Interviewer: The target is a YdhG-like domain-containing protein, with this sequence: MKQLDDFYLKQEEPVKGVFLALKDIILKQDHNITHVLKYGMPFFCYKGKMFCYLWIHKKLKQPYIGIVEGKHFDEPFLIQEARSRMKIMMLNAGKDLPLEQIESILQKALNLYRSGIIKV

The starting binder is this nanobody: QVQLQESGGGLVQPGSSLRLSCAASGFTFEEYDMHWVRQAPGKGPEWVSIIIAELIETNYATSVKGRFSISRDNPSKTLYLQMNSLRPEDSAVYYCARSKFDDSSSSDTYRFDYRGQGTQVTVSS

Predicted structure:
């Protein structure tokens, strides 16, 4: 979609490269993942149900991955703040992505949808 | 019964600031996304800003980004819009509105199930 491509193109480095890399990583996790722009933000869906998104933390000025059903996970790198069910994984745009950690949490999140704990 | 009541509008000069308030009652305020929408005479409604309860994030229309700031106070069930550097093209009736987060939809136009009566903002020299 043109609006979604424009979102990525308008980002400034180093965040732009991080968001593009994360998009590719997320889309590779499952053939059923689709990508949409919602609320002006990039969301990823498993069989039409949103499971994660990308944004920039307002205070920290660093990119993050939001896990929509994050309350199911207690990993210490997932931060809830004032959210009720969602948690975020903070990233540092100046460092290499922790790929194994990212893929692990994405697969755990997807498994909630695959198993029917989160209905699609 | 669901109620939203906007206040804080007025007649101001260009470059001025105003703070709009929206008092909410009759629903669990903290569970809803809240919006500001404006409508100038003879024009259709224009979405201005959202504060998303589930994400604790905000977003803005390009025309107001950097000048307007949305916030909420859940204990007092009040939504705010801080409007800085006001321009004549910001003149409109401003409405607050609510919506429920829908994680089963594709990207859509916002759906509002309630809005208030509005408060008039007029920016003129």
């Amino acid at each position: 979609m043109k609006q979604l491509d424009d979102f990525y193109l308008k980002q400034e480095e180093p965040v732009k490269g991080v968001f593009l890399a994360l998009k590719d990583i997320i889309l590779k996790q499952d053939h059923n993942i689709t990508h949409v722009l919602k609320y002006g933000m990039p969301f990823f869906c498993y069989k039409g149900k949103m499971f994660c998104y990308l944004w920039i933390h307002k205070k920290l000025k660093q990119p993050y991955i939001g896990i929509v059903e994050g309350k199911h996970f207690d990993e210490p790198f997932l931060i809830q703040e004032a959210r009720s069910r969602m948690k975020i994984m903070m990233l540092n745009a100046g460092k290499d992505l922790p790929l194994e950690q990212i893929e692990s949490i994405l697969q755990k999140a997807l498994n909630l949808y695959r198993s029917g704990i989160i209905k699609v | 019964q669901v109620q939203l009541q906007e206040s804080g509008g007025g007649l101001v000069q260009p470059g001025s600031s105003l703070r709009l308030s929206c008092a909410a009652s009759g629903f669990t305020f903290e569970e809803y996304d809240m919006h500001w929408v404006r409508q100038a005479p003879g024009k259709g409604p224009e979405w201005v800003s959202i504060i998303i309860a589930e994400l604790i994030e905000t977003n803005y229309a390009t025309s107001v980004k950097g000048r307007f700031s949305i916030s909420r106070d859940n204990p007092s069930k009040t939504l705010y819009l801080q409007m800085n550097s006001l321009r004549p093209e910001d003149s409109a009736v401003y409405y607050c509105a609510r919506s429920k987060f829908d994680d089963s939809s594709s990207s859509d136009t916002y759906r509002f199930d309630y809005r208030g009566q509005g408060t008039q903002v007029t920016v003129s020299s």

Where do they meet?

Designer: Along the target's strands and neighbouring loops, where Y39, M41, F43 and M86 offer nonpolar surface among basic residues such as K38, R83 and R85. Numbering is sequential along each chain, not an antibody scheme. All structures and outcomes here are computed rather than measured.

Interviewer: Is E54->A with I56->G and S104->D harmful or helpful?

Designer: Very harmful, by prediction. In the parent, our best design so far, CDR2's E54 forms a salt bridge with target R85, and I56 rests against target A82 and R83. CDR3's S104 only grazes the surface. The variant cannot be placed reliably, so its new contacts are unknown.

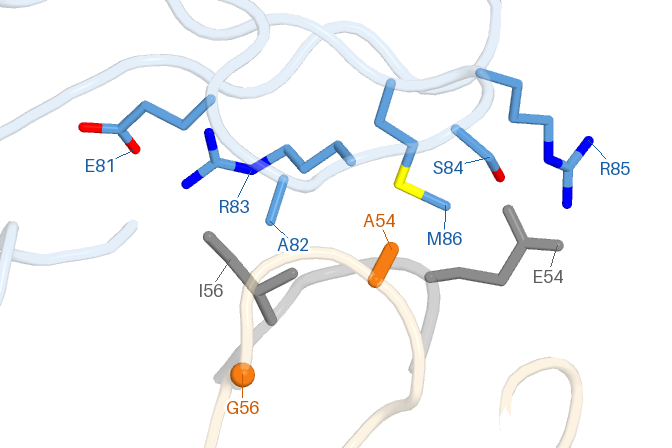
E54->A and I56->G overlaid on the parent's pose near target A82, R83 and R85, with old side chains gray, new ones orange and target residues blue. Throughout, dashed lines are the polar contacts of just the one model drawn; the discussion ignores those that don't recur across predictions.

Interviewer: Is binding better after I52->E, E54->A, D102->L and D103->I, or not?

Designer: It's predicted to be far worse, with no dependable pose. The parent's I52 lies against target Y39, D102's backbone bonds to target K38, and D103 pairs with target K49 and R85. A charge beside that tyrosine may be costly, but no mutation is isolated.

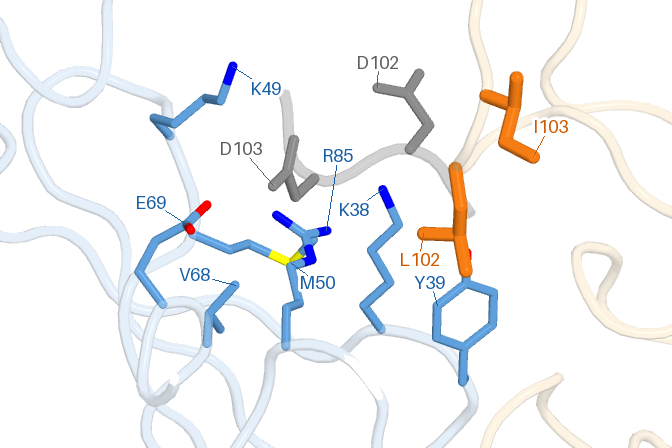
D103->I and D102->L overlaid on the parent's pose near target K38, K49 and M50.

Interviewer: How do D33->K, L55->F, F101->M and Y110->N alter recognition of the target?

Designer: Modelled recognition probably worsens, so the parent stays. F55 keeps leucine's contacts and adds target Y39, while position 33 remains marginal. However, M101 loses target M50 and M86, and N110 leaves target Y39. Losing those CDR3 rings may outweigh the gain.

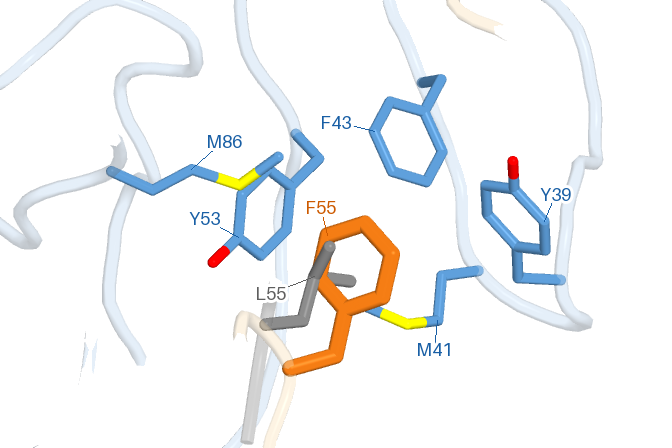
L55->F among target Y39, M41, F43, Y53 and M86.

Interviewer: Do E54->L, I56->G and D103->P harm or help?

Designer: They do great predicted harm, leaving no trustworthy pose. The parent's D103 makes a backbone hydrogen bond with target M50, which proline could disrupt. Glycine also removes the side chain that meets target A82 and R83, and leucine cannot pair with target R85.

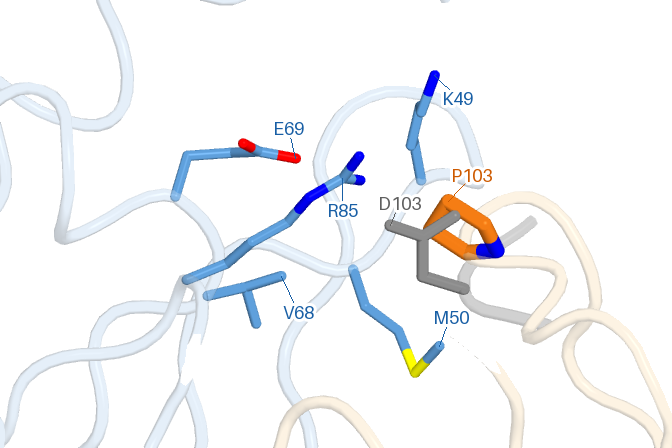
D103->P beside target K49, M50 and R85.

Interviewer: Is binding better after E30->K, I56->V, E57->M and D103->L?

Designer: Better, yes, in prediction, and this becomes the parent. The pose shifts. L103 trades aspartate's salt bridges for packing against target K38, F43, M50 and V68, and removes a negative charge near target E69. M57 exchanges hydrogen bonds to target W55 and Y64 for contact with target M41. V56 still meets target R83, and K30 has no stable partner. Nonpolar packing plausibly suits these patches, though the credit belongs to the set.

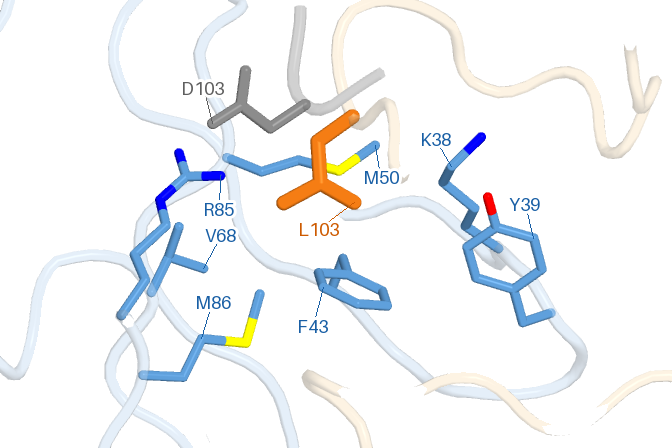
D103->L among target K38, F43, M50 and V68.

Interviewer: What do F101->W, S105->R and D108->L do to recognition?

Designer: Predicted recognition worsens sharply, and placement becomes uncertain. The parent's F101 touches target M86, while S105 and D108 hydrogen-bond to target K38 and Y39, respectively. Tryptophan may be too bulky, and arginine may be unwelcome beside lysine.

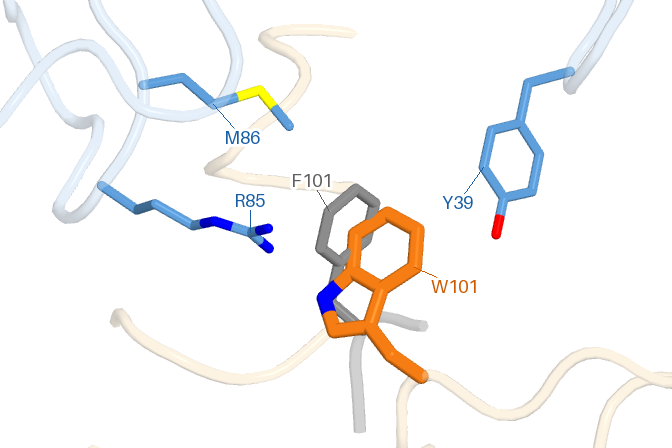
F101->W overlaid on the parent's pose near target Y39, R85 and M86.

Interviewer: Are E54->L, V56->G, M57->E and L103->D harmful or helpful?

Designer: Very harmful, the predictions suggest, with no reliable pose. Acids return where the parent's M57 and L103 cover nonpolar surface. Leucine also cannot reproduce E54's side-chain hydrogen bonds to the target's S84 to M86 loop, though which loss matters is unclear.

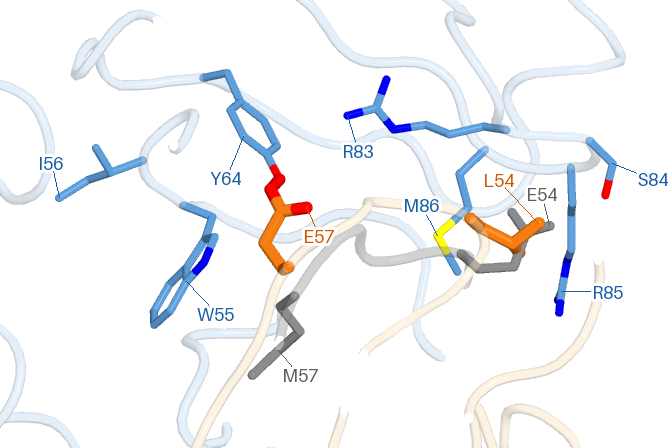
E54->L and M57->E near target W55, Y64 and R83 to M86.

Interviewer: Does binding improve with L55->N, V56->D, F101->N and D108->E?

Designer: No, it's expected to be much weaker. In a shifted pose, D56 gains a salt bridge to target R83 but approaches the target's acidic E81. N55, N101 and E108 all disengage. Since L55 nestles among the target's aromatics and methionines in the parent, a polar replacement probably sacrifices valuable packing.

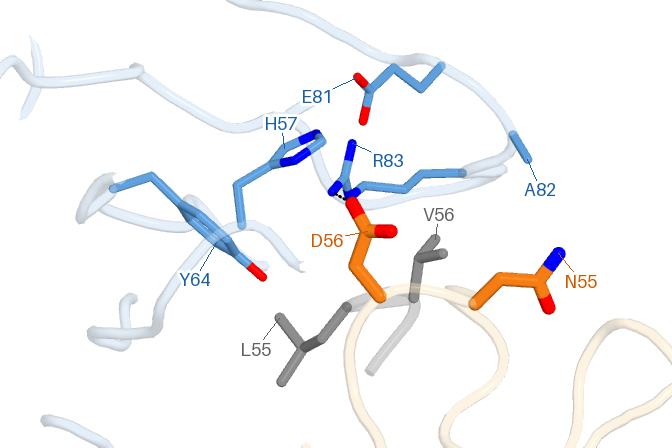
L55->N and V56->D near target E81 and R83, with the parent overlaid on the new pose.

Interviewer: How does recognition change with I52->F, E54->L and S105->Y?

Designer: It deteriorates greatly in the prediction. The parent's I52 meets target Y39, E54 meets the loop around target S84, and S105's backbone bonds to target K38. Larger rings might crowd the site, but there is no credible new pose to check.

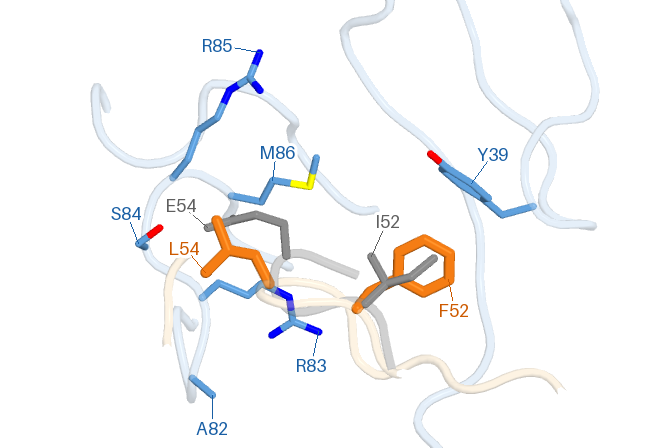
E54->L and I52->F overlaid on the parent's pose near target Y39 and A82 to M86.

Interviewer: Is combining E54->L, V56->G, D102->S and S106->D harmful or helpful?

Designer: Severely harmful, as modelled, with no settled placement. The parent's D102 and S106 only brush the target, whereas E54 and V56 both lean on target R83. Glycine might remove packing and loosen CDR2.

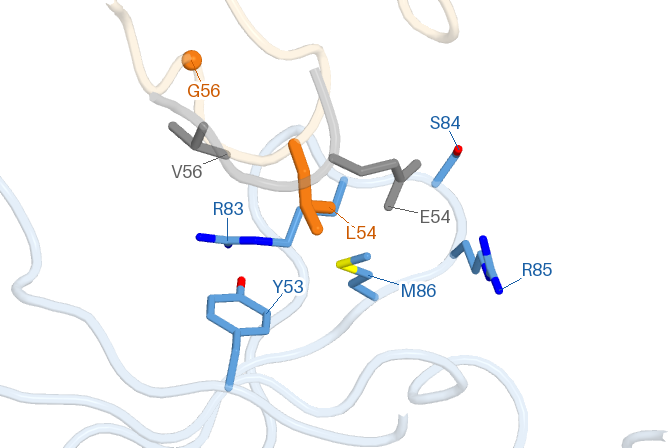
E54->L and V56->G overlaid on the parent's pose near target Y53 and R83 to M86.

Interviewer: Is binding better after E54->T, V56->Y, L103->M and D108->F, or not?

Designer: Predicted binding is far worse. These mutations alter residues facing the target's R83 loop, M50 patch and Y39 all at once. Methionine keeps position 103 nonpolar, but without a reliable pose the contacts cannot explain the drop.

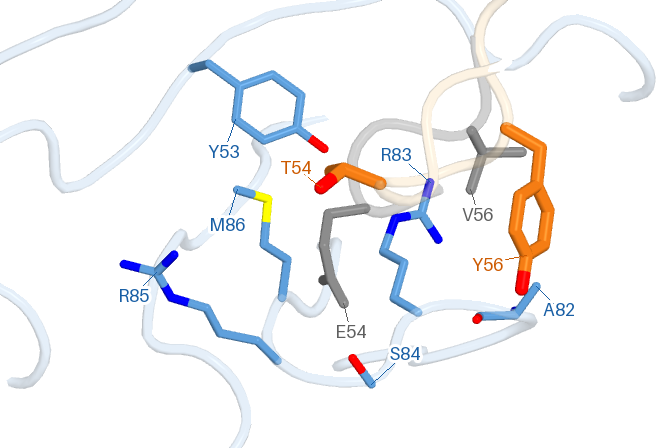
E54->T and V56->Y overlaid on the parent's pose near target Y53 and A82 to M86.

Interviewer: How do A53->P and D108->S alter recognition?

Designer: Predicted recognition improves, and both carry forward. P53 has no lasting contact, and S108 gives up aspartate's hydrogen bond and packing with target Y39, merely skimming target L37. Meanwhile, the binder's D102 gains a backbone bond to that tyrosine. Proline may steady CDR2, but the contacts offer no clear explanation.

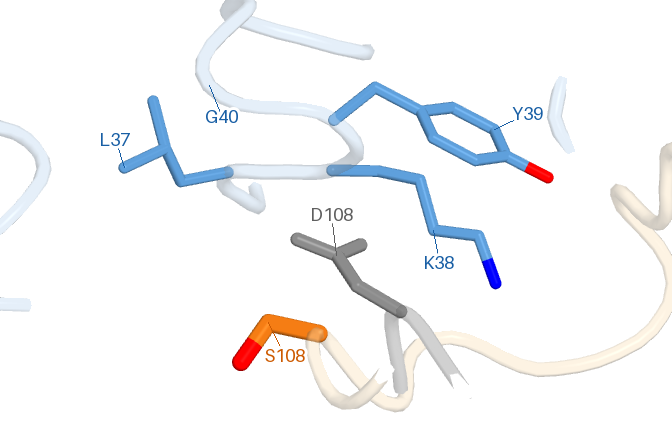
D108->S beside target L37, K38, Y39 and G40.

Interviewer: Are E54->G and M57->E harmful or helpful?

Designer: Strongly harmful, by prediction, and the pose is unresolved. The parent's M57 lies against target M41 and W55, where a charge may fit less well. Glycine removes E54's side-chain bonds to the target loop and could make CDR2 too flexible.

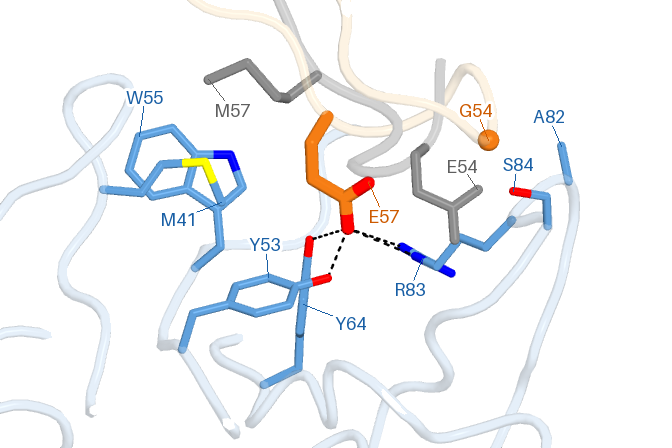
M57->E and E54->G near target M41, W55, R83 and S84.

Interviewer: Is binding better with E54->A, M57->E and L103->D?

Designer: No, it's computed to be far worse, without a dependable pose. The parent's L103 covers target F43, M50, V68 and M86. Putting acids there and in place of M57 plausibly undoes useful nonpolar packing, though alanine's effect cannot be separated.

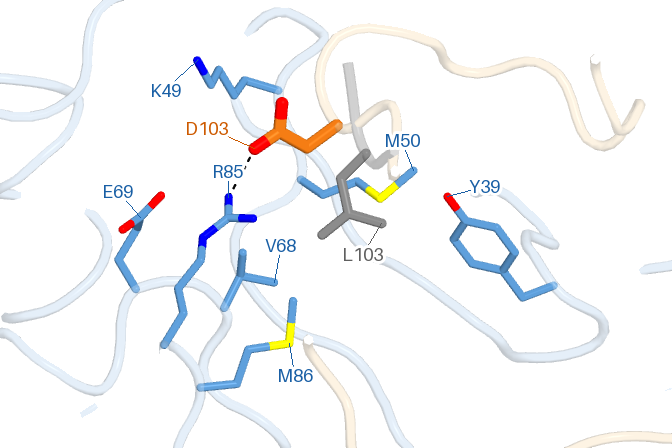
L103->D near target M50, V68, E69 and M86.

Interviewer: How do I50->L, S106->G, S108->I and Y110->N affect recognition?

Designer: Modelled recognition becomes much worse. I108 gains contact with target Y39, but N110 loses it, and G106 lets go of target V36. Binder position 50 is disengaged either way. The binder's V56 and L103 also lose packing, suggesting that the disturbance spreads.

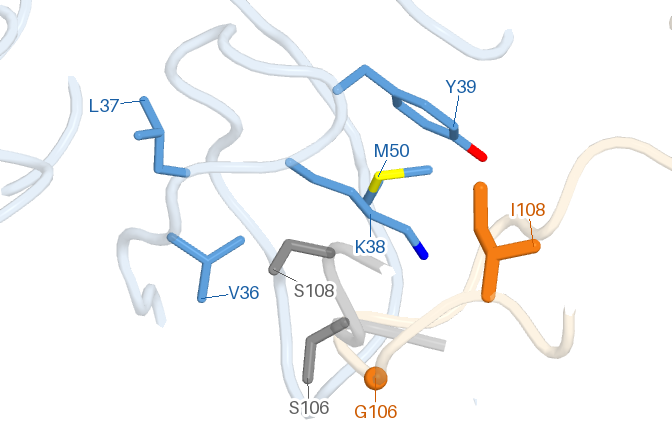
S106->G and S108->I beside target V36, K38 and Y39.

Interviewer: Do L55->I, L103->R and S107->F harm or help?

Designer: The predicted harm is large. I55 keeps leucine's partners in a shifted pose. R103 gains a salt bridge to target E69, but loses target F43 and M86 and approaches the target's positive R85. F107 loses serine's backbone bond to target K38. The new charge pair seems insufficient compensation.

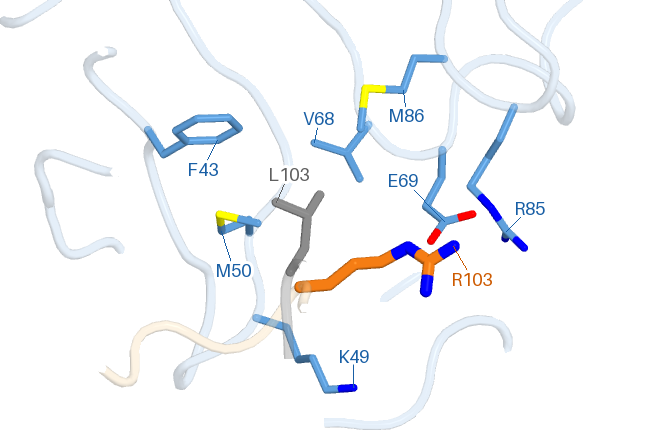
L103->R among target F43, M50, E69 and R85.

Interviewer: Is binding better after E31->D, E54->A and R111->K, or not?

Designer: Better, yes, as predicted, and these mutations are kept. Positions 31 and 111 have no stable contact before or after. A54 surrenders glutamate's hydrogen bonds to the target loop, while V56 gains target A82, and N59 gains target W55 and a bond to target Y39's backbone. A smaller residue may let CDR2 settle differently, though alanine isn't tested alone.

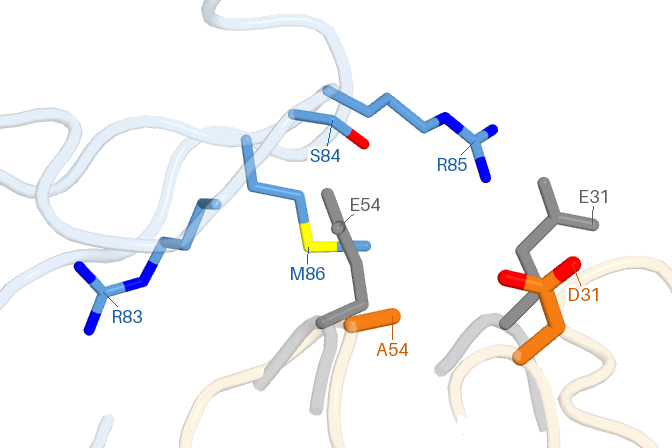
E54->A and E31->D, shown with target R83 to M86.

Interviewer: Which design is best overall?

Designer: That variant, which is predicted to be far better than the start and has a confidently modelled interface. It carries E30->K, E31->D, A53->P, E54->A, I56->V, E57->M, D103->L, D108->S and R111->K, giving: QVQLQESGGGLVQPGSSLRLSCAASGFTFKDYDMHWVRQAPGKGPEWVSIIIPALVMTNYATSVKGRFSISRDNPSKTLYLQMNSLRPEDSAVYYCARSKFDLSSSSSTYKFDYRGQGTQVTVSS

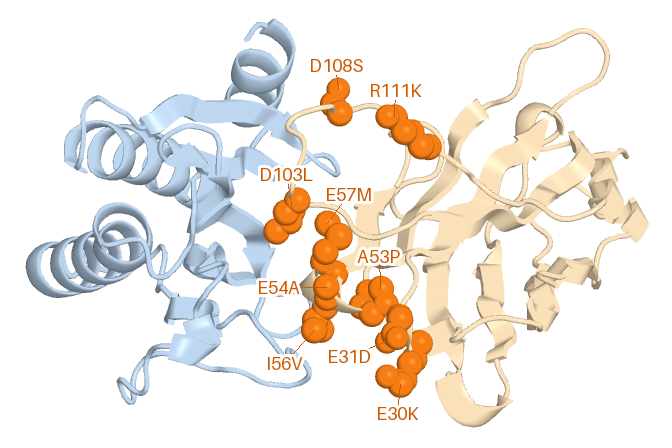
The final complex, with the target pale blue, the binder pale orange and side chains that differ from the start as orange spheres.

Interviewer: What does this target want from a binder?

Designer: The predictions favor nonpolar side chains of fitting shape: L55 against target M41, F43, Y53 and M86; V56 against target A82 and R83; M57 against target M41 and W55; and L103 against target F43, M50 and V68. The binder's I50, I52 and aromatic F101 and Y110 gather around target Y39. Hydrogen bonds complete the fit, from N59 to that tyrosine's backbone and from CDR3's backbone to target K38.

They lean against charges at binder positions 57 and 103, glycine at 56, and small polar residues at 55, 101 and 110, although all of this comes from combined mutations. Many poor variants replace E54, yet so does the best, so its hydrogen bonds appear dispensable in a suitable setting. Overall, the predictions favor preserving nonpolar packing over trading it for salt bridges.